# Mutating a minibinder against a staphylococcal SarA/Rot regulator

The target was a SarA/Rot family transcriptional regulator from Staphylococcus.

Target sequence: VKKFFRDTKKKFNLNYEEIYILNHILRSESNEISSKEIAKCSEFKPYYLTKALQKLEELELVSKKRSLEDERTVIVIVTDSQKANIHKLISELEEYIKN

Starting minibinder: SSAAQAAVIRRIARRVARKLKEMGKSEDEVRSSVVNLYTVAHLMPEENGEEATDGVHENMSEEELIKLIEMLEKSKTDKELKKAAKYLYKVLKQ

Backbone model:
């Protein structure tokens, strides 16, 4: 099982936390999701959540902005174009998992 | 072996996808559950022997498959995903 996850990471350049976040985004009807919500649902340690969101922004799959209410809270923003890209990537992952 | 375990997970993923399509679920619902299965498999307990299965087959009954699907559809939190992972581990060890 560990090799399967390692090979997936190499092929898609995504780890477990990033995949979780992308799947969560696709299940959500909202174009904005706070990092606090993701942390509460996932229970990821803050370091891993921060690294995952930074990676997803570097890949241009999401955008981030600071919350005006709490500067430590990041708001994840996904445009329609970005959501289409996420959908394509996660669909490719689904096919890889099955095959 | 590691390759055999991956083959079992892929076979389960195909069974899950096929069953959900038969139940009339949308392509988005099927994708979400298959990706959740990947997450759940990641969370399965590890043993020093590393044996989730002893071969390339899976012996999951139709009733067990339906229960797994229900867990995959409902699981959003780490606690729920870990519970699904324990169930999957149990099914694969029998």
């Amino acid at each position: 099982v560990k090799k399967f996850f390692r090979d997936t990471k190499k092929k898609f350049n995504l780890n477990y936390e990033e995949i979780y976040i992308l799947n969560h985004i696709l299940r959500s009807e909202s174009n904005e999701i706070s990092s606090k919500e993701i942390a509460k649902c996932s229970e990821f340690k803050p370091y891993y959540l921060t690294k995952a969101l930074q990676k997803l922004e570097e890949l241009e799959l999401v955008s981030k902005k600071r919350s005006l209410e709490d500067e430590r809270t990041v708001i994840v923003i996904v445009t329609d174009s970005q959501k289409a890209n996420i959908h394509k990537l996660i669909s490719e992952l689904e096919e890889y998992i099955k095959n | 072996s590691s390759a055999a375990q991956a083959a079992v997970i892929r076979r389960i993923a195909r069974r899950v996808a096929r069953k959900l399509k038969e139940m009339g679920k949308s392509e988005d619902e099927v994708r979400s559950s298959v990706v959740n299965l990947y997450t759940v498999a990641h969370l399965m307990p590890e043993e020093n022997g590393e044996e989730a299965t002893d071969g390339v087959h899976e012996n999951m009954s139709e009733e067990e498959l339906i229960k797994l699907i229900e867990m995959l559809e409902k699981s959003k939190t780490d606690k729920e995903l870990k519970k699904a992972a324990k169930y999957l581990y149990k099914v694969l060890k029998q």

All structures and outcomes here were computed, and none has been tested in the lab.

## 1. S2W and T39R

With S2W and T39R together, predicted affinity fell sharply. Binder S2, in helix 1, had grazed target V1 and K3, while T39, in helix 2, had rested against target Y16. The variant could not be placed reliably on the target, so its contacts are unknown, and neither mutation can be blamed individually. The starting design was retained.

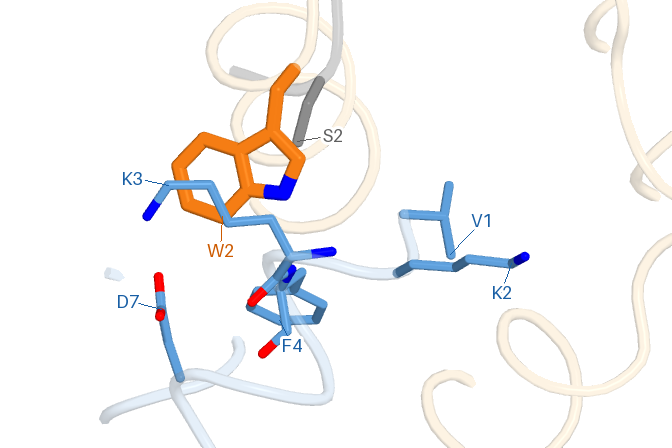
S2W overlaid on the earlier design's pose, with the old side chain gray, the new one orange, and target V1, K2, K3, F4 and D7 blue. Here and below, any dashes link polar atoms that lie close in one sampled model; the text goes by what most predictions agree on, which may be fewer bonds.

## 2. D78K

The D78K variant was predicted to bind more tightly and became the best design so far. In binder helix 4, the aspartate had held a negative charge close to target E43. Lysine kept both the contact with E43 and a backbone-to-backbone hydrogen bond with target C41. No salt bridge appeared, so the gain probably came from relieving repulsion.

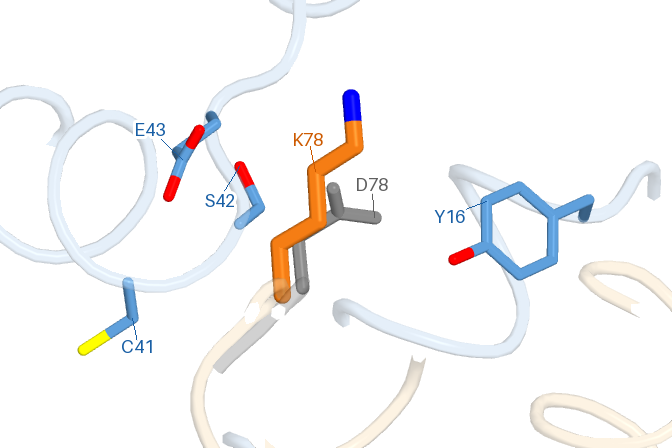
D78K beside target Y16, C41, S42 and E43.

## 3. T39L

T39L increased predicted affinity and was carried forward with K78. Threonine had touched only Y16 on the target, whereas leucine reached Y16, I19 and Y20. These residues form a largely hydrophobic patch on one helix, which a longer, nonpolar side chain likely covered better. Nearby, binder N36 gained a hydrogen bond to target N23, although a few other helix 2 contacts were lost.

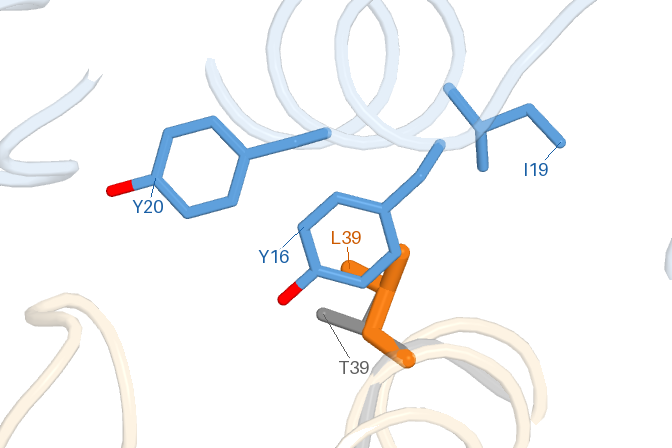
T39L with target Y16, I19 and Y20.

## 4. R10E

R10E was computed to be unfavorable and was dropped. From binder helix 1, arginine had lain against target F4, K98 and N99 and donated hydrogen bonds to the backbone of Y96 and I97. Glutamate kept only the K98 and N99 contacts. It is shorter and cannot donate to backbone carbonyls, which plausibly explains the loss.

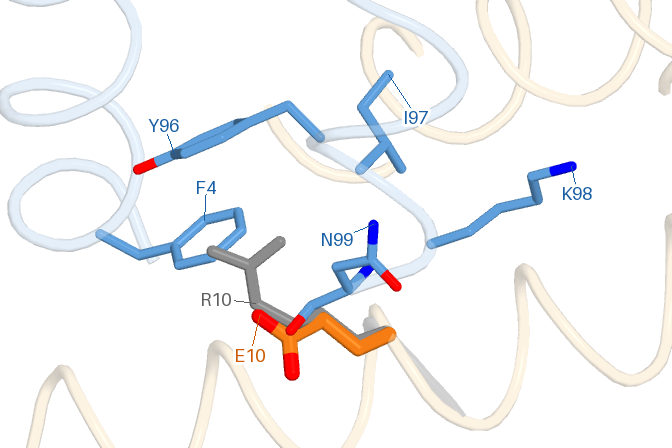
R10E among target F4, Y96, I97, K98 and N99.

## 5. Q5F and P45V

The pair Q5F and P45V came out ahead in the prediction, and both joined the best design so far. In binder helix 1, phenylalanine gave up glutamine's hydrogen bond to the backbone of target V1, but still touched V1 and also reached target F5. In helix 2, proline had made no lasting target contact, while valine met those same two residues. Binder T53 also gained contact with V1. The pair seemed to build a small hydrophobic cluster, though each mutation's share is unknown.

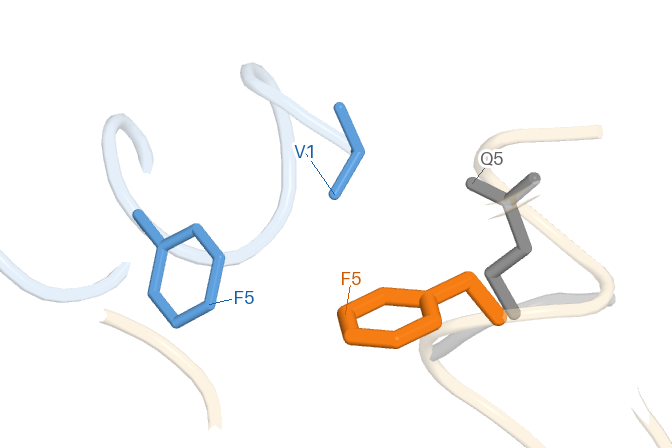
Binder mutation Q5F next to target V1 and F5.

## 6. K78H

K78H left predicted affinity about the same, so lysine stayed. Histidine preserved the backbone hydrogen bond to target C41 and the contact with E43, and added one with S42. Because histidine is mostly neutral, the tie suggests that this position did not need a positive charge.

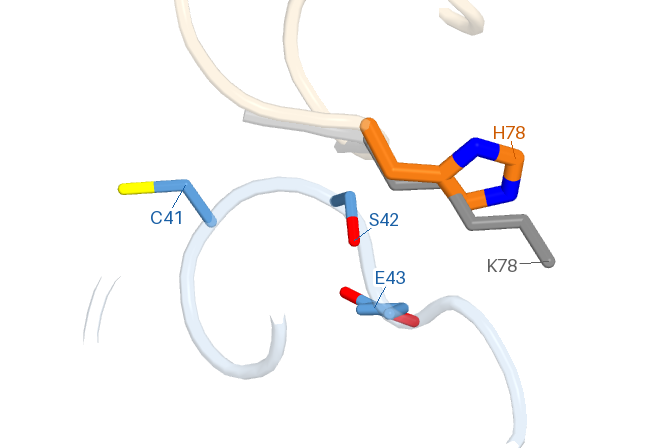
K78H alongside target C41, S42 and E43.

## 7. V35F

The V35F variant was predicted to bind more weakly and was set aside. Valine, in binder helix 2, had sat against target N23 and L93, and phenylalanine extended to I90, E94 and I97 as well. Binder R31 lost its hydrogen bond to target H87 while gaining a salt bridge with E94, and binder A13 lost touch with target I97. The rigid ring may have been too bulky to fit without disturbing its neighbors.

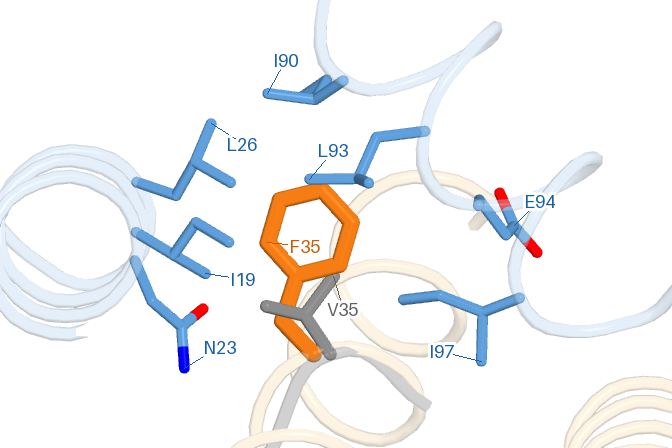
V35F amid target I19, N23, L26, I90, L93, E94 and I97.

## 8. K78R

Predicted affinity held steady with K78R, which was not adopted. Like lysine, arginine bonded through its backbone to target C41 and lay against E43. The larger charged group found no additional partner.

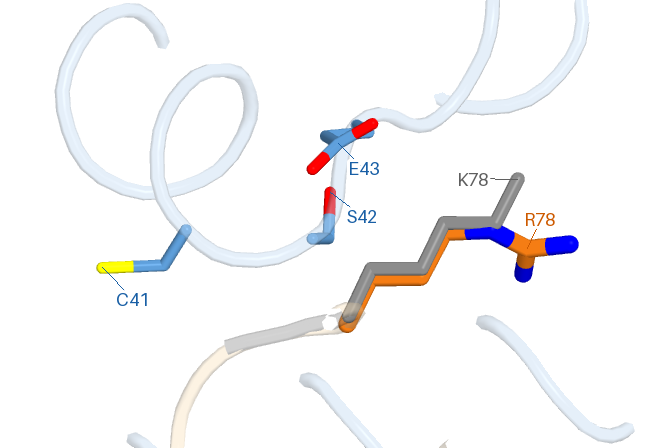
K78R with target C41, S42 and E43.

## 9. K74E

K74E made no real difference to predicted binding and was left out. The lysine, in binder helix 3, had only brushed target R27, and glutamate made no consistent contact. This position was probably too peripheral for a charge reversal to matter.

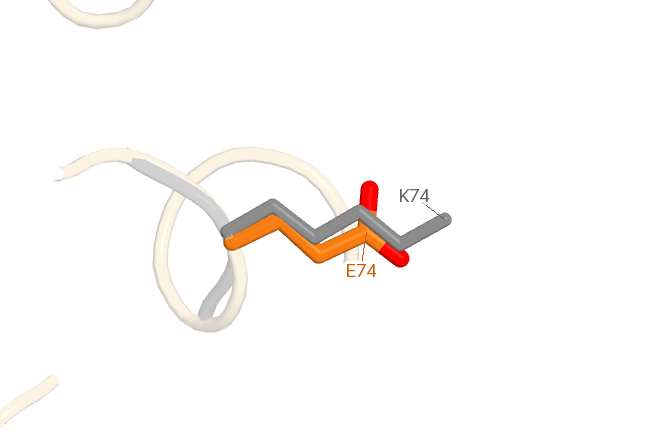
K74E, with no target residue near enough to draw.

## 10. R10V and L43M

Combining R10V with L43M lowered predicted affinity, and neither was kept. Valine still touched target K98 and N99, but lost arginine's contact with F4 and its hydrogen bonds to the Y96 and I97 backbone. At binder position 43, in helix 2, methionine skimmed target Y16 just as leucine had. Given the R10E result, losing arginine is the likelier cause, although this variant did not isolate it.

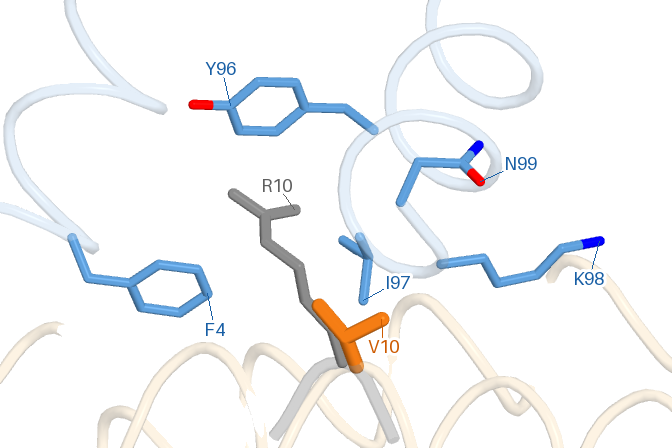
R10V near target F4, Y96, I97, K98 and N99.

## 11. T77F

T77F was computed to be neutral, and threonine remained. In the binder loop before helix 4, both side chains leaned on target C41. The ring picked up no other contact, so its extra hydrophobic surface apparently went unused.

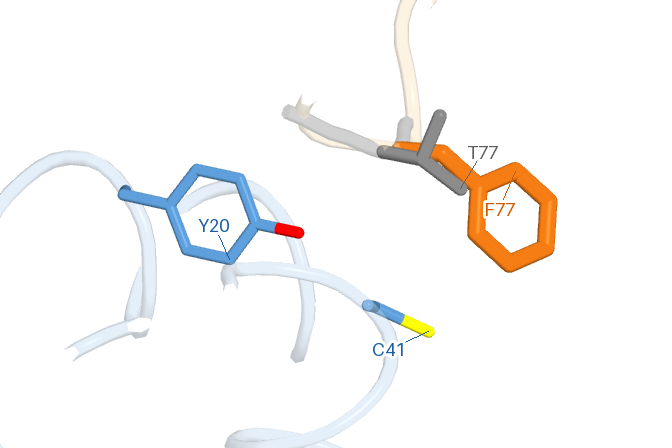
T77F beside target Y20 and C41.

## 12. Y38F and T77S

Y38F with T77S finished level with the best design so far in the prediction and was not taken further. In binder helix 2, phenylalanine kept all of tyrosine's target partners: F4, F5, T8, I19 and I97. That suggests the ring mattered more than the hydroxyl in this mostly nonpolar site. In the loop, serine replaced threonine's contact with target C41 with only a light touch on Y20 and C41.

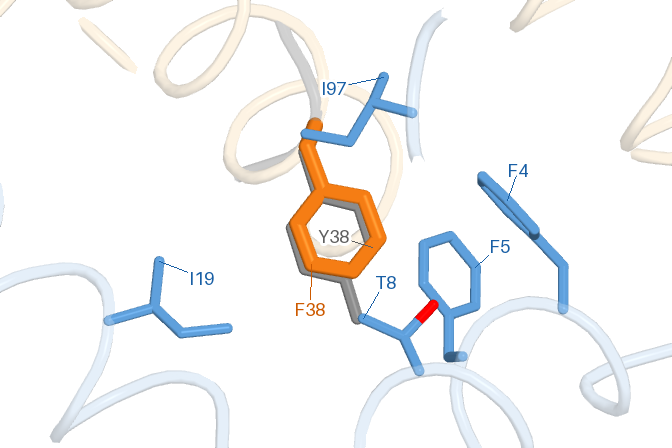
Y38F among target F4, F5, T8, I19 and I97.

## 13. R10D and E73Q

The variant carrying R10D and E73Q came out far behind in the prediction and was discarded. Aspartate lost arginine's hydrogen bonds and packing, barely reaching target I97. Farther along helix 1, binder S2, F5 and A6 lost interactions with target V1, F5 and F4, respectively. Binder position 73, in helix 3, kept its backbone hydrogen bond to target R27. The short, acidic D10 probably loosened helix 1, though a contribution from E73Q cannot be excluded.

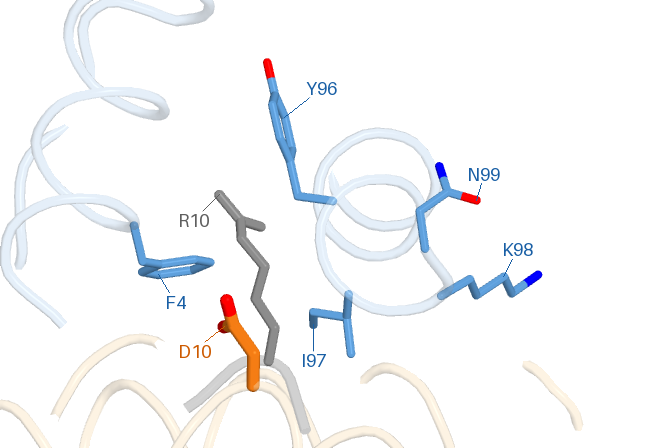
R10D with target F4, Y96, I97, K98 and N99.

## 14. S32Q

With S32Q, predicted affinity was essentially unchanged, so serine stayed. Serine, in binder helix 2, had been just within reach of target N23 and R27. The longer glutamine settled against R27, while binder V45 lost contact with target V1. Closer contact with R27 brought no evident net benefit.

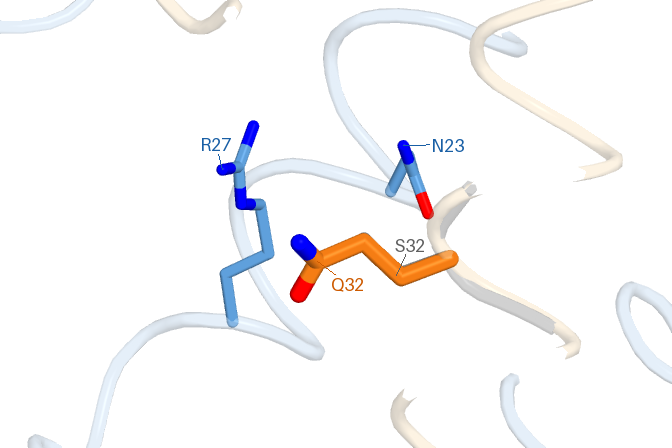
S32Q facing target N23 and R27.

## 15. S32N and S75G

S32N and S75G together were predicted to bind about as tightly as the best design so far, and were not retained. Asparagine, like serine, made only glancing contact with target N23 and R27. Binder loop position 75 bonded to R27 through its backbone, an interaction that glycine preserved without a side chain.

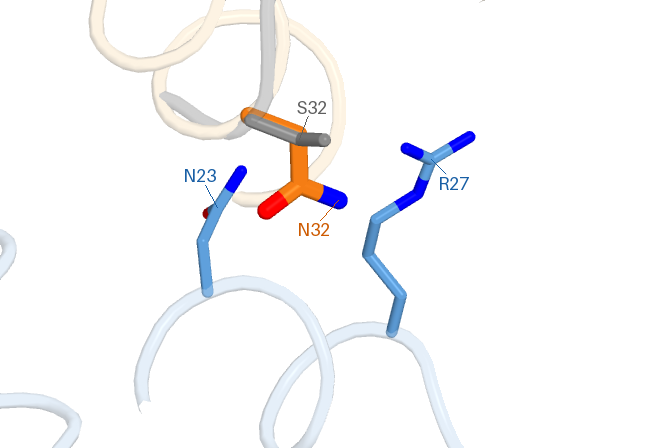
S32N near target N23 and R27.

## 16. V35I

V35I neither raised nor lowered predicted affinity appreciably, and valine was kept. Isoleucine held on to target N23 and L93 and added I90 and E94, while binder S2 and V45 lost interactions with target V1. The site seemed to tolerate one extra carbon more easily than an aromatic ring.

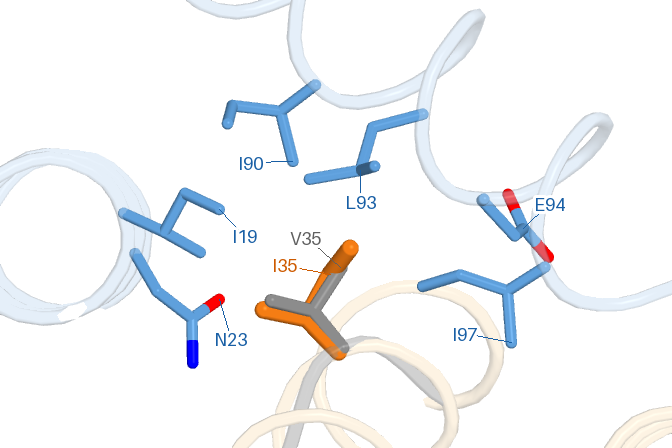
V35I amid target I19, N23, I90, L93, E94 and I97.

## 17. V34L and K76E

The prediction for V34L plus K76E was a tie, leaving the best design so far in place. In binder helix 2, leucine stayed against target E94 but traded I97 for K98. In the loop, glutamate kept the backbone hydrogen bond to target Y20 and switched from R27 to H24. Both mutations exchanged partners, and their effects may have been small or may have cancelled.

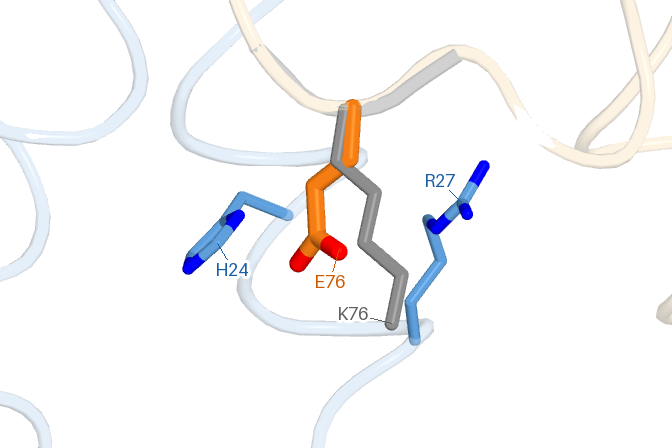
K76E with target H24 and R27.

## 18. H42F and K78Q

Predicted affinity hardly moved with H42F and K78Q, and neither was carried forward. In binder helix 2, phenylalanine touched target F5 and Y16 as histidine had. Glutamine kept lysine's interactions with target C41 and E43, adding contact with S42 and a hydrogen bond to Y16. Meanwhile, binder E73 and S75 lost their backbone bonds to target R27. The tie again fit the idea that position 78 mainly needed to avoid negative charge.

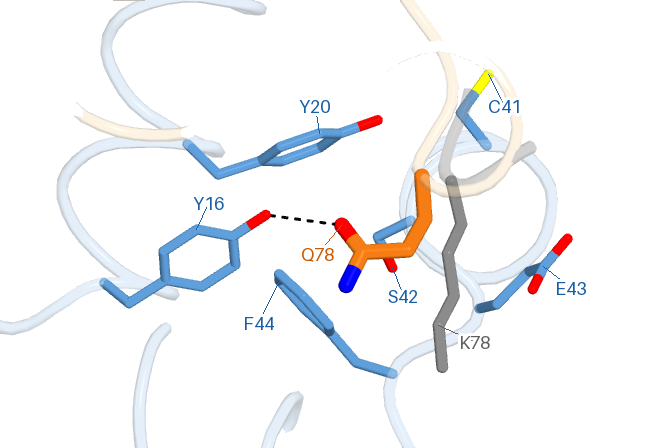
K78Q among target Y16, Y20, C41, S42, E43 and F44.

## 19. S32Q and K76W

Pairing S32Q with K76W gave a similar predicted affinity, so the variant was passed over. Glutamine again made firmer contact than serine with target R27. Tryptophan retained lysine's backbone bond to target Y20 and contact with R27, and also reached N23. Those additions may have been offset, since binder E73 and S75 lost their bonds to R27 and binder T77 left target C41.

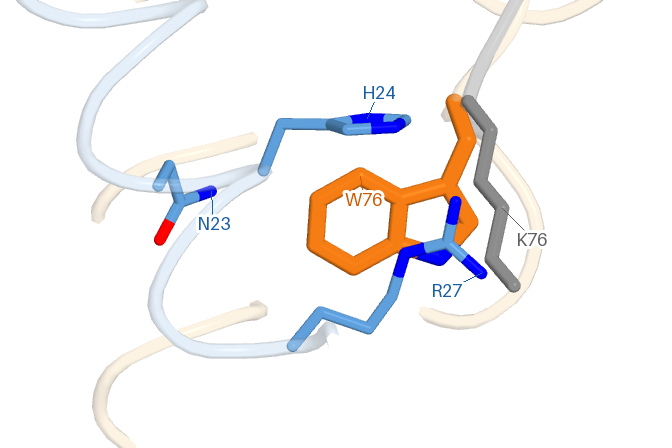
K76W beside target N23, H24 and R27.

## The final design

The best design overall carried Q5F, T39L, P45V and D78K. It was predicted to bind far more tightly than the start, with a confidently modelled interface.

Final sequence: SSAAFAAVIRRIARRVARKLKEMGKSEDEVRSSVVNLYLVAHLMVEENGEEATDGVHENMSEEELIKLIEMLEKSKTKKELKKAAKYLYKVLKQ

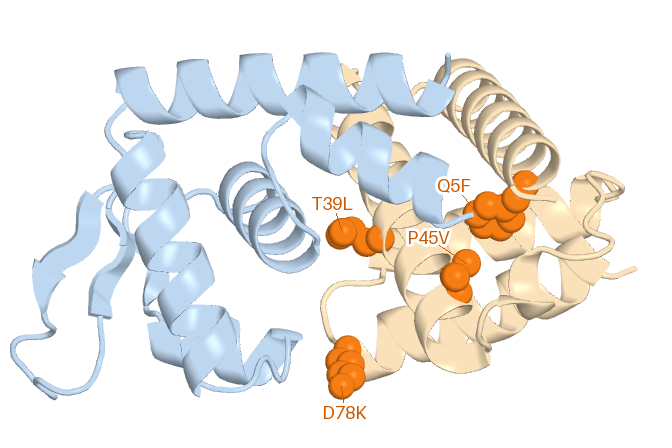
The final complex, with the target pale blue, the binder pale orange and side chains that differ from the start as orange spheres.

## What this target wants from a binder

The predictions favored a hydrophobic face on binder helix 2: an aromatic ring at 38 against target F4, F5, I19 and I97, leucine at 39 across target Y16, I19 and Y20, and valine or isoleucine at 35. Phenylalanine at 5 and valine at 45, tested only together, extended that coverage to target V1 and F5.

Among polar residues, they favored arginine at binder position 10, which reached the backbone near the target's C-terminus, and a neutral or positive residue at 78, whose backbone paired with target C41. Binder positions 32 and 74 through 77 accepted the substitutions tried without predicted gain. The changes to avoid were an acid beside target E43, phenylalanine at 35, acidic or short replacements for R10, and the combination of tryptophan at 2 with arginine at 39.